# Reading a proline loop and two helices: a nanobody design run, round by round

The most distinctive residue of this site is a proline. It sits in a loop of the target between a histidine and an asparagine, a rigid, greasy knob that a binder can press against. Two helices and a second loop complete the surface. The target is a DUF2300 domain-containing protein from Pseudomonas, and the binder is a nanobody, a single antibody domain that reaches its target mostly through its CDR loops.

Nothing here was measured in a laboratory: the structures are predictions, and each effect was called from how a structure prediction model scored the interface.

Target sequence: MDNPVASCEALPAAQDWLQKQRRGWRQRLESEVGYNEVNTFAVCRLAFGNPYVDRERQRIYVRGVLSLQDRLDLTHEYLHLAFDAHPNGQDETYIEGLARHLLLE

Starting nanobody: QVQLQESGGGLVQAGESLRLSCAASGGISSINVMGWFRQAPGKEREFVASIYWSNGASYAMDFVKGRFTISRDNSKNTLYLQMNSLKPEDTAVYYCAATRSIFMSKSSDEYDYWGQGTQVTVSS

This is the structural model for those sequences.
Amino acid sequence: MDNPVASCEALPAAQDWLQKQRRGWRQRLESEVGYNEVNTFAVCRLAFGNPYVDRERQRIYVRGVLSLQDRLDLTHEYLHLAFDAHPNGQDETYIEGLARHLLLE
Amino acid sequence: QVQLQESGGGLVQAGESLRLSCAASGGISSINVMGWFRQAPGKEREFVASIYWSNGASYAMDFVKGRFTISRDNSKNTLYLQMNSLKPEDTAVYYCAATRSIFMSKSSDEYDYWGQGTQVTVSS
């Protein structure tokens, strides 16, 4: 019996944006301990609440990609997926700081 | 400038233990990550383990398989590598390294500061 799982209403623009960023970050992140680049993820519309990731299905739930905050959310949740084996991969403060570094710096 | 000084290397028999120390001095308040690399004759410098200075979160490569433990003592600004169950394959010069970066990189190119190294020789 499947547990109730949020459906995935695709966000193609957000998907495309994040895939391009992922490739752009590759050189900087490839030597980072515990980084495993994730190239098979889906970006889904967040119906309510805070952005999150479904690790089992590799889905990222966000509101969109238009605002800077949307892009930070996308980056933050991607890093949770890609840094699952990283020593700070579950540290929200670290992940947000890294997302800001990658996107704004 | 940040200066790093390793100590504790030597000649030991296989199966024995050594503890390496790295004393840090100078402008160390800007350092985020410290770690250990090693270089065997004829090989490239190889990442071993590193630690985030602020919170102690650490990473070690699989080839040390729980035999090596990285730790730090903030009050003494000293990094340690406890090396247990040493094997002849662990023979190398061990280097302490540090970076101001928030990244914990396996690449030696990403580390800003280096010690001069300490020789570890493990005989069978």

Numbering runs straight along each chain, so the nanobody numbers do not follow an antibody scheme.

In the starting design, the proline, target Pro87, met three binder residues: Ala57 and Tyr59 from CDR2 and Met104 from CDR3. Nearby, binder Tyr52 contacted His86, Asn88 and Tyr94 of the target, and binder Asn55 hydrogen-bonded to Asn88. The rest of CDR3 ran past the helices. Binder Ile102 and Phe103 lay against Leu98 and His101, while Met104 and Lys106 paired backbone to backbone with target Val33 and Ser31. Binder Phe47, from the framework, also rested on Val33.

## The helix face around Leu98 and His101

Round 1 combined F103W + E110S, both in CDR3. Phe103 packed against target Arg28, Glu32, Leu98 and His101. Glu110 had no steady contact with the target. The pair outperformed the starting design in silico, and became the working design. Trp103 kept all of Phe103's contacts, added Leu29 and Leu102, and formed a hydrogen bond to His101. A larger aromatic side chain that can also hydrogen-bond probably suits this mixed surface, although the pair was not split, so E110S may have contributed. Elsewhere, Ile102 now reached Gly97, Met104 reached His86, and Tyr52 let go of His86 and Asn88 while staying against Tyr94.

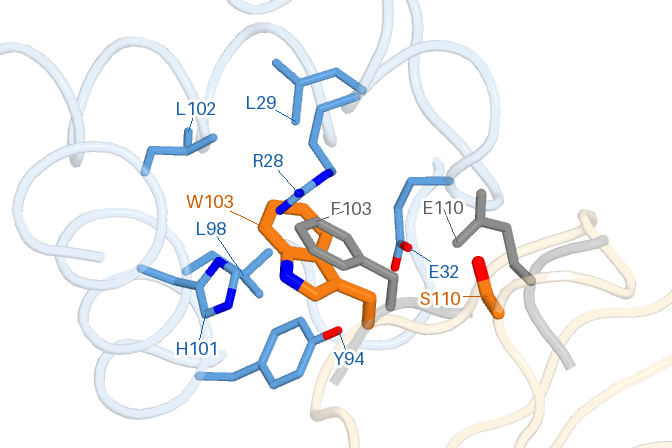
F103W + E110S beside target residues Arg28, Leu29, Glu32, Tyr94, Leu98, His101 and Leu102, with old side chains in gray, new ones in orange and the target in blue. The close-ups each come from a single predicted structure, whose polar contacts are dashed; only those that persist from model to model count as bonds in the text.

Round 2 joined Y59H in CDR2 with W103Y in CDR3. Tyr59 lay against target Val33 and Pro87, and Trp103 had the broad helix contacts just described. Together they were predicted to impair binding severely, and the working design stayed as it was. The model could not place this variant with confidence, so its new contacts cannot be read. Both replacements are smaller rings than the ones they displaced, which may have cost contact on two sides of the site, but the round cannot say which mattered more.

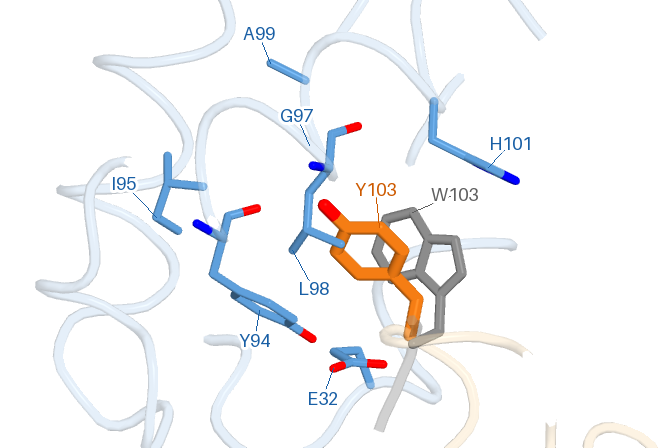
W103Y laid onto the working design's pose, near target residues Glu32, Tyr94, Leu98 and His101.

Round 3 paired I102F + S105N, both in CDR3. Ile102 packed against target Gly97 and Leu98, and its backbone hydrogen-bonded to Tyr94. Ser105 only skimmed Ser31 and Glu32. The predicted effect was strongly negative, so neither mutation was kept. Asn105 in fact gained hydrogen bonds to Ser31 and Glu32. Phe102, however, moved to Tyr94 and His101, losing the backbone hydrogen bond and its contacts with Gly97 and Leu98, and Trp103 lost its hydrogen bond to His101. The bulk of phenylalanine may have disturbed this tight stretch, though the two mutations were not separated here.

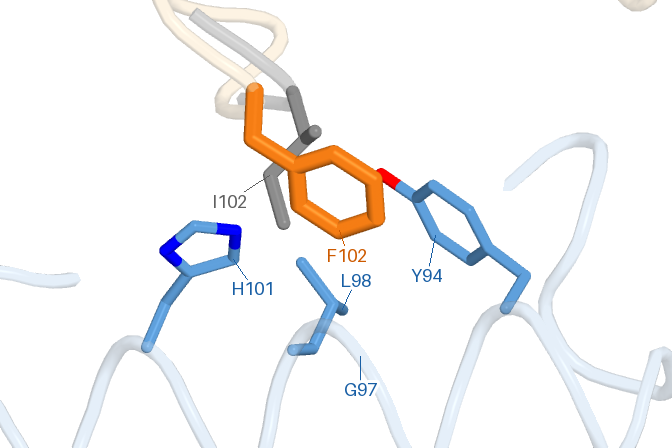
I102F near target residues Tyr94, Gly97, Leu98 and His101.

## The loop at His86, Pro87 and Asn88

Round 4 made a single mutation, A57G, in CDR2. In the working design, the small methyl group of Ala57 rested on target Pro87. The variant underperformed in silico by a wide margin, and Ala57 stayed. Gly57 had only a trace of contact with Pro87. Tyr52 regained a hydrogen bond to His86 and contacts with His86 and Asn88, while Met104 lost His86. The likely reason is the missing methyl group, perhaps along with the extra flexibility glycine gives a loop. The new Tyr52 contacts did not make up for it.

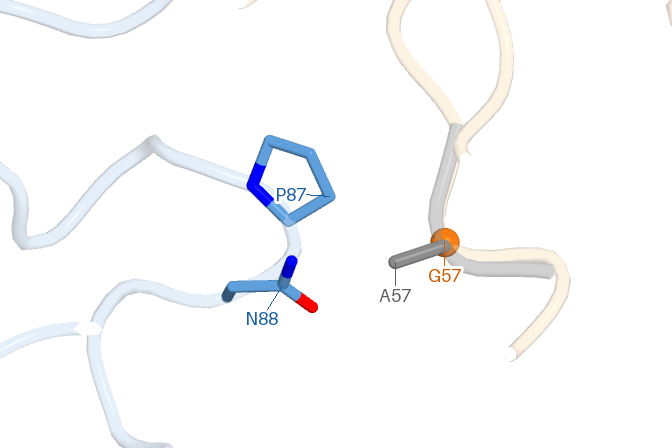
A57G near target residues Pro87 and Asn88.

Round 5 was M104H in CDR3. Met104 lay against target His86 and Pro87, while its backbone hydrogen-bonded to Glu32 and Val33. The change was predicted to impair binding severely, and it was dropped. On paper, the contacts looked richer: His104 kept both backbone links, still touched His86 and Pro87, and added packing on Val33 and a hydrogen bond to Asn88. The contacts therefore do not explain the result. One possibility is that a polar ring is a poorer match than methionine's flexible, greasy chain, whatever it manages to touch.

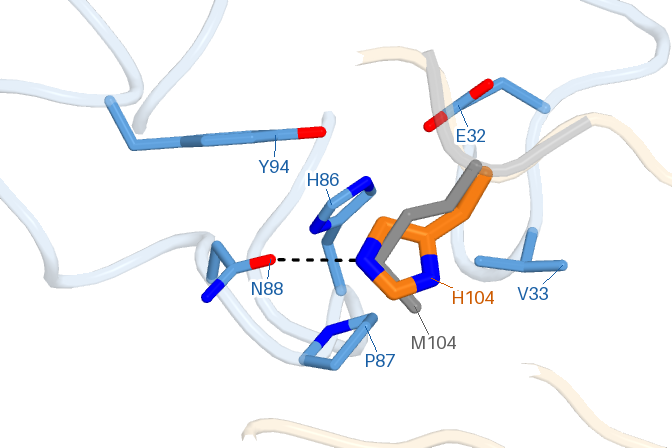
M104H near target residues Glu32, Val33, His86, Pro87, Asn88 and Tyr94.

Round 6 stayed at the same place with M104S, again replacing the side chain that covered His86 and Pro87 in the working design. The predicted effect was strongly negative, and methionine remained. This time the model gave no reliable placement, so there are no new contacts to compare. Serine is short and polar, and probably cannot fill the space that methionine occupied.

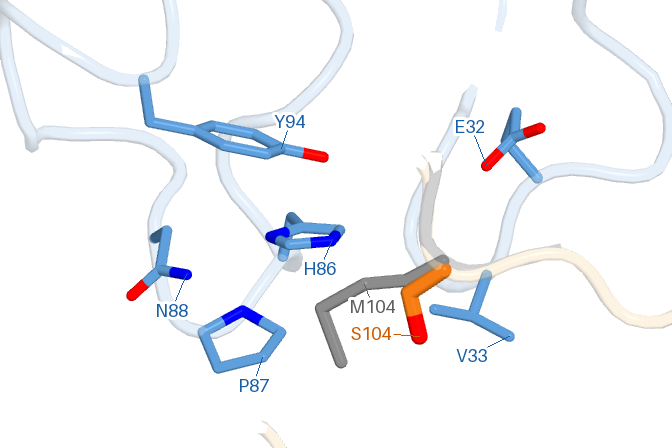
M104S near target residues Glu32, Val33, His86, Pro87, Asn88 and Tyr94.

## Ile102 and Asn55, from the helix to the loop

Round 7 joined I102E + S105P in CDR3. Ile102 still had its place against Gly97 and Leu98 of the target, with its backbone bonded to Tyr94, and Ser105 grazed Ser31 and Glu32. The double mutant underperformed badly in silico, leaving the working design unchanged. The model lost confidence in how the two proteins fit together. A negative charge is an unlikely partner for Leu98, and proline restricts the backbone in a stretch whose neighbors pair with the target. Either could be responsible, and this round cannot tell them apart.

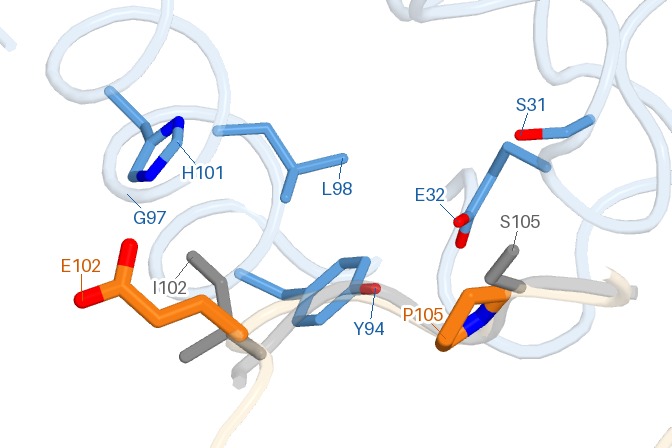
I102E + S105P laid onto the working design's pose, near target residues Ser31, Glu32, Tyr94, Gly97, Leu98 and His101.

Round 8 was N55R in CDR2. Asn55 hydrogen-bonded to target Asn88. The variant was predicted to bind far less well, and asparagine stayed. The nanobody was now placed differently on the target, with Arg55 only brushing Glu105, a residue outside the working interface. Arginine is much larger than asparagine and carries a charge, so it probably could not take over the same small polar role. Having an oppositely charged residue nearby did not rescue the prediction.

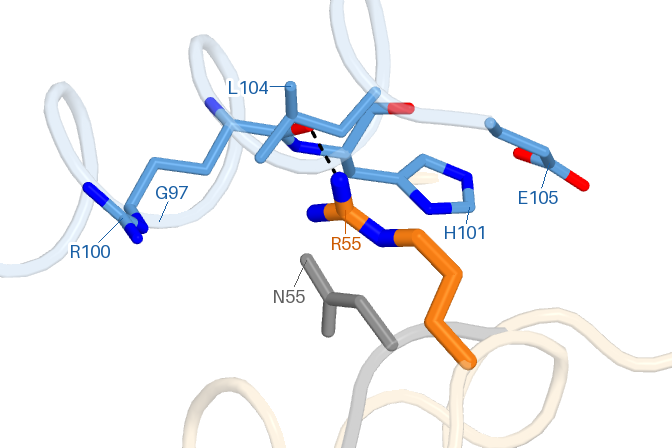
N55R in its new pose, with the old binder laid over it, near target residues Gly97, Arg100, His101, Leu104 and Glu105.

## Trp103, Tyr94 and the CDR3 backbone

Round 9 tested W103R alone. Trp103 spread over target Arg28, Leu29, Glu32, Leu98, His101 and Leu102, with a hydrogen bond to His101. The predicted effect was strongly negative, and tryptophan was kept. No dependable pose came out, so the fate of each contact is unknown. Arginine lacks the aromatic surface and brings a positive charge close to Arg28, which plausibly works against it.

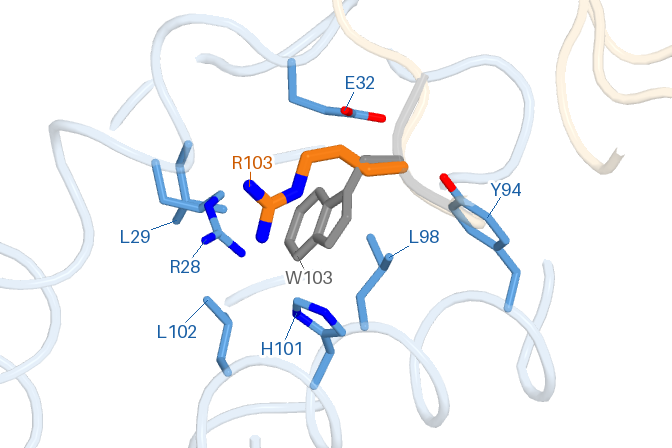
W103R laid onto the working design's pose, near target residues Arg28, Leu29, Glu32, Tyr94, Leu98, His101 and Leu102.

Round 10 combined Y52W in CDR2 with M104L in CDR3. Tyr52 packed against target Tyr94, and Met104 covered His86 and Pro87 while its backbone held Glu32 and Val33. This pair was predicted to impair binding severely, so both original residues remained. The modelled complex was too uncertain to read contacts from. Tryptophan is bulkier than tyrosine, and leucine is shorter than methionine, so the fit may have suffered at either position. The result does not show that leucine alone would fail.

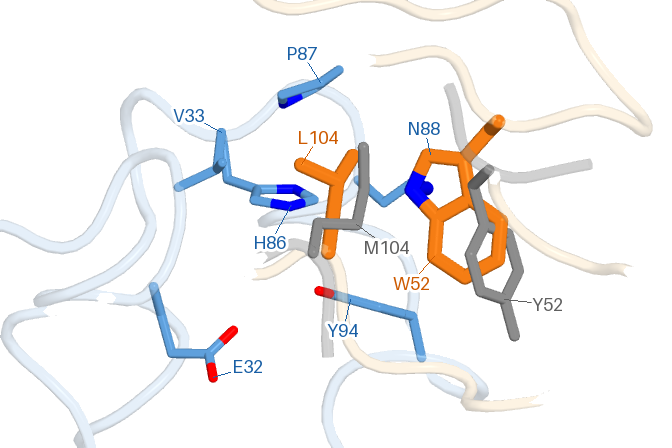
Y52W + M104L near target residues Glu32, Val33, His86, Pro87, Asn88 and Tyr94.

Round 11 paired W103F + S105G. The first mutation restored the starting design's residue at a position where tryptophan now covered both helices and bonded to His101. The second removed the side chain of Ser105, which had only slight contact with Ser31 and Glu32. In silico, the pair fell far below the working design, which was left intact. Again, no confident arrangement emerged. Phenylalanine is smaller than tryptophan and its side chain cannot form the same kind of hydrogen bond, while glycine could loosen the loop. Since the starting design also carried Phe103, the fall cannot be assigned to phenylalanine alone.

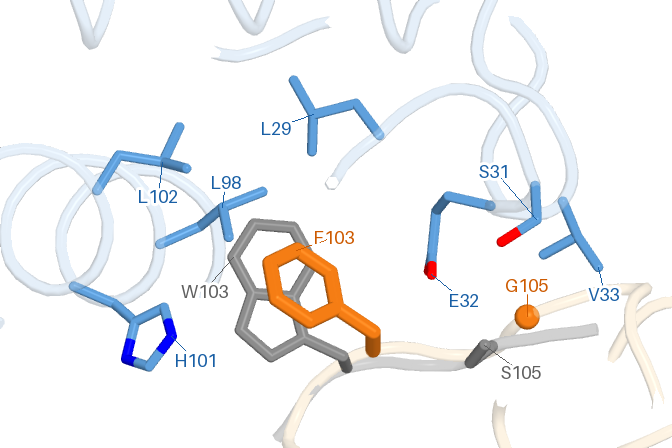
W103F + S105G near target residues Leu29, Ser31, Glu32, Val33, Leu98, His101 and Leu102.

Round 12 brought together W103Y + K106F. Trp103 had the same wide helix contacts, and Lys106 packed against target Ser31 and Val33 while pairing with Ser31 through its backbone. The predicted effect was strongly negative, and neither change was carried forward. The model did not commit to a pose. Tyrosine offers less surface than tryptophan, and phenylalanine replaces a long charged chain with a rigid greasy ring. Which loss dominated remains open.

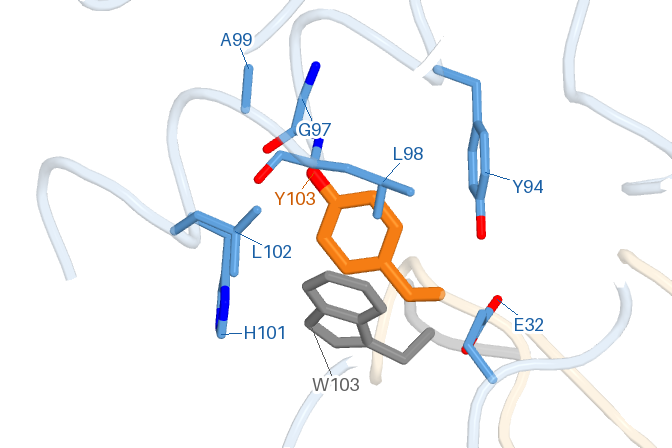
W103Y laid onto the working design's pose, near target residues Glu32, Tyr94, Gly97, Leu98, His101 and Leu102.

## Asn88 and Leu98, probed one at a time

Round 13 was N55S in CDR2, at the residue that hydrogen-bonded to target Asn88. It was predicted to impair binding severely, so Asn55 stayed. Ser55 had no steady contact with the target. Tyr52 turned back to His86 and Asn88, including a hydrogen bond to His86, but Ala57 lost Pro87 and Met104 lost His86. Serine is also polar, yet shorter, and probably does not reach Asn88. As in the A57G round, extra contacts from Tyr52 came with a much poorer prediction.

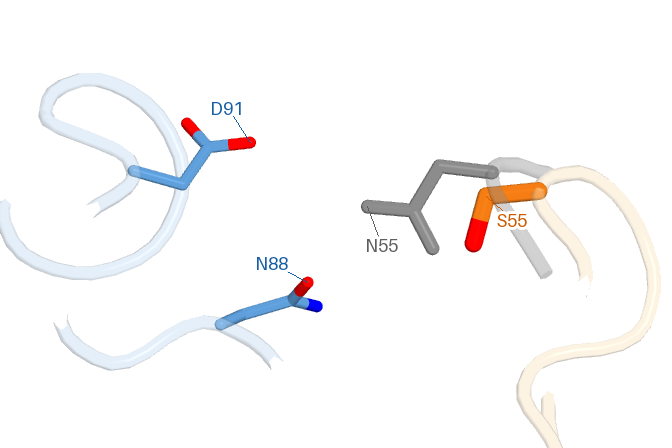
N55S near target residues Asn88 and Asp91.

Round 14 was I102D in CDR3, replacing the side chain that lay against Gly97 and Leu98 of the target. The variant underperformed in silico by a large margin, and isoleucine stayed. Its placement was too uncertain to reveal what Asp102 touched. Here the acidic residue stood alone, with no second mutation to share the blame. A short, charged side chain is a poor substitute for a greasy one beside leucine.

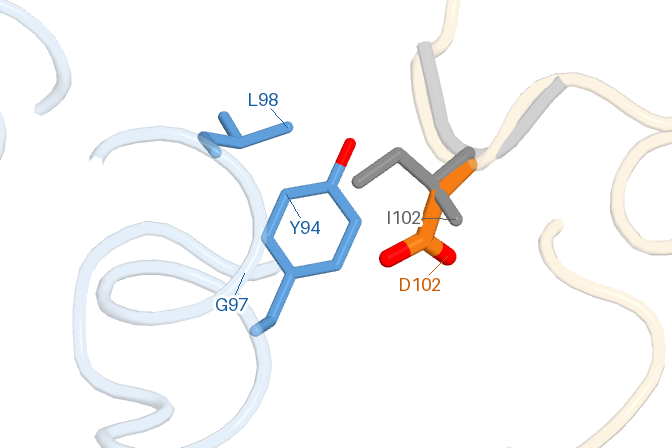
I102D laid onto the working design's pose, near target residues Tyr94, Gly97 and Leu98.

## Val33 and its surroundings

Round 15 was S50T in CDR2. Ser50 sat at the edge of the interface, with only marginal contact with target Val33. The mutation was predicted to improve binding, and Thr50 joined the working design. Its listed contact was still marginal, so the contacts do not account for the gain. Threonine keeps serine's hydroxyl and adds a methyl group, which may sit a little better near a greasy valine.

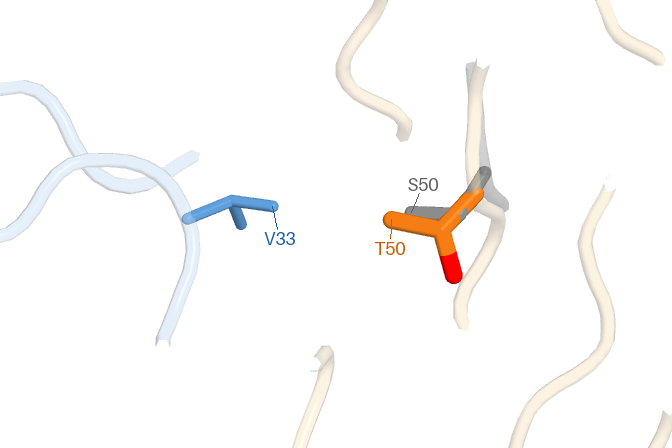
S50T near target residue Val33.

Round 16 was Y59N in CDR2. Tyr59 packed against target Val33 and Pro87. The predicted effect was strongly negative, and tyrosine remained in the working design. Asn59 still touched both residues, Met104 gained contact with Tyr94, and Ser105 gained a hydrogen bond to Ser31. The list of partners therefore hides the problem. Asparagine is smaller, more polar and not aromatic, so it likely covers valine and proline less well even when it reaches them.

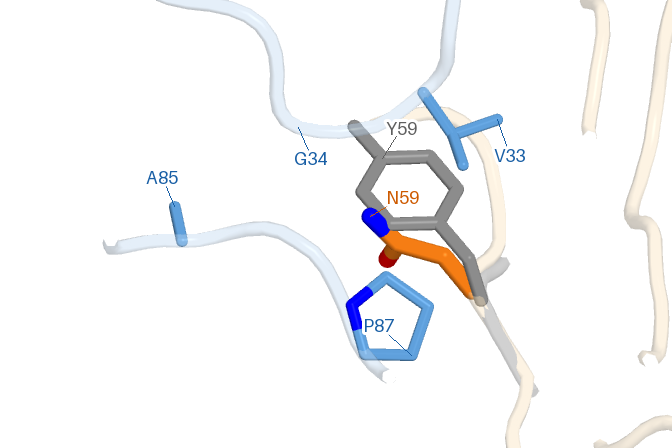
Y59N near target residues Val33, Gly34, Ala85 and Pro87.

Round 17 combined Y59W in CDR2 with S107K in CDR3. Tyr59 was again the residue over Val33 and Pro87, and Ser107 just grazed target Ser31. The pair outperformed the working design in silico and replaced it. Trp59 kept both old partners and added Gly34 and Ala85, while Lys107 now packed against Ser31. Wider aromatic cover over the small and greasy residues is a reasonable explanation, but Lys107 may share the credit because neither mutation was tested alone.

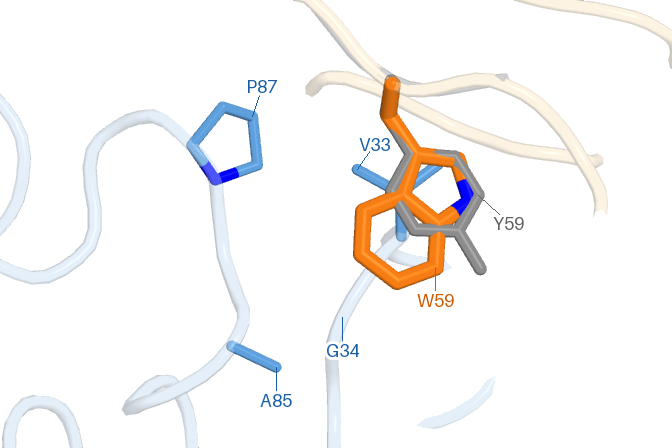
Y59W near target residues Val33, Gly34, Ala85 and Pro87.

## Tyr94, Gly97 and both tryptophans

Round 18 returned to I102F, this time without a partner. Ile102 packed against target Gly97 and Leu98, with its backbone bonded to Tyr94. The variant was predicted to bind less well, a plain loss rather than a large one, and Ile102 was retained. Phe102 kept the backbone hydrogen bond but lost the packing on Gly97 and Leu98. Its wider, flat ring probably fits this spot less well than isoleucine's compact, branched chain. Being greasy was not enough.

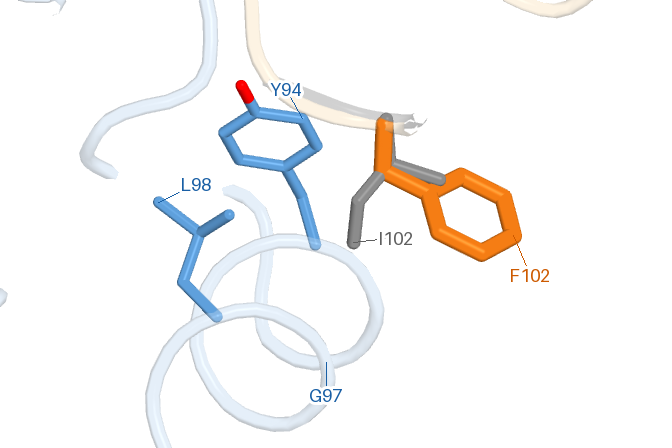
I102F near target residues Tyr94, Gly97 and Leu98.

Round 19 joined W59L + W103Y. Trp59 covered Val33, Gly34, Ala85 and Pro87 of the target, and Trp103 covered the helix face with its hydrogen bond to His101. Together the mutations were predicted to impair binding severely, and both tryptophans stayed. The model gave no trustworthy pose. Each change reduced aromatic surface, a plausible cause, though their separate effects are unknown.

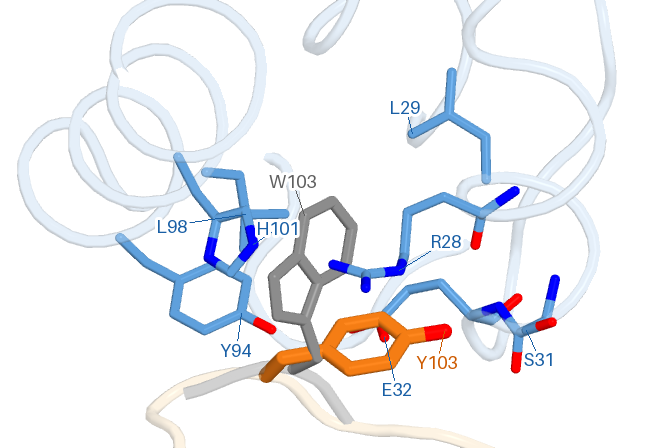
W103Y laid onto the working design's pose, near target residues Arg28, Leu29, Ser31, Glu32, Tyr94, Leu98 and His101.

The overall best was therefore the design from round 17, carrying S50T, Y59W, F103W, S107K and E110S. Its predicted improvement over the starting design was large, and the model was confident in its interface.

Final nanobody: QVQLQESGGGLVQAGESLRLSCAASGGISSINVMGWFRQAPGKEREFVATIYWSNGASWAMDFVKGRFTISRDNSKNTLYLQMNSLKPEDTAVYYCAATRSIWMSKKSDSYDYWGQGTQVTVSS

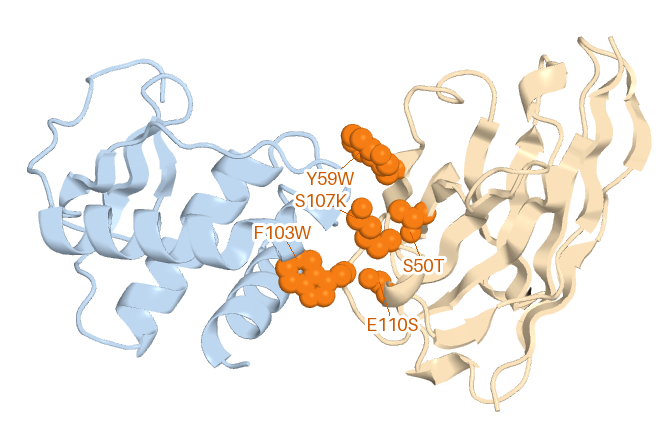
The whole final complex, with the target in pale blue, the nanobody in pale orange and the side chains that differ from the start as orange spheres.

## What this target wants from a binder

The predictions favor broad aromatic cover at two places. At binder position 103, tryptophan spans the helix face from Arg28 to Leu102 and bonds to His101. Arginine alone did far worse there. Tyrosine and phenylalanine also fell short of tryptophan, but only in rounds with other changes. At position 59, tryptophan over Val33, Gly34, Ala85 and Pro87 came with a gain, shared with S107K. Asparagine alone did far worse, while histidine and leucine were tested only in losing pairs.

Between these anchors, the fit looks exacting. Position 102 favors isoleucine against Gly97 and Leu98: phenylalanine was worse, and aspartate much worse. Position 104 favors methionine near His86 and Pro87, since histidine and serine each failed alone; leucine is unresolved. Its backbone links to Glu32 and Val33 are worth preserving, but the histidine variant kept them and still scored poorly.

Small details in CDR2 matter too. Position 55 favors asparagine, which bonds to Asn88; serine and arginine both did far worse. Position 57 favors alanine's methyl group on Pro87 over glycine. Threonine at position 50 brought a gain beside Val33 without a clear new contact.

The evidence is thinner elsewhere. Lys106 pairs with Ser31 through its backbone, and in the final model its side chain also bonds to the backbone of Glu30, so it seems sensible to keep. Lys107 packs against Ser31, but its own effect is unproven, as is that of Ser110, which has no steady contact. Changes at Tyr52 and Ser105 were tested only in pairs, so their separate roles remain open.

For a new binder, the predictions favor large aromatics on the helix face and over Val33 and Pro87, a compact greasy residue at Leu98, and a small polar partner for Asn88. They advise against acidic groups beside Leu98, against trimming the contacts on Pro87, and against judging a mutation by its number of contacts alone.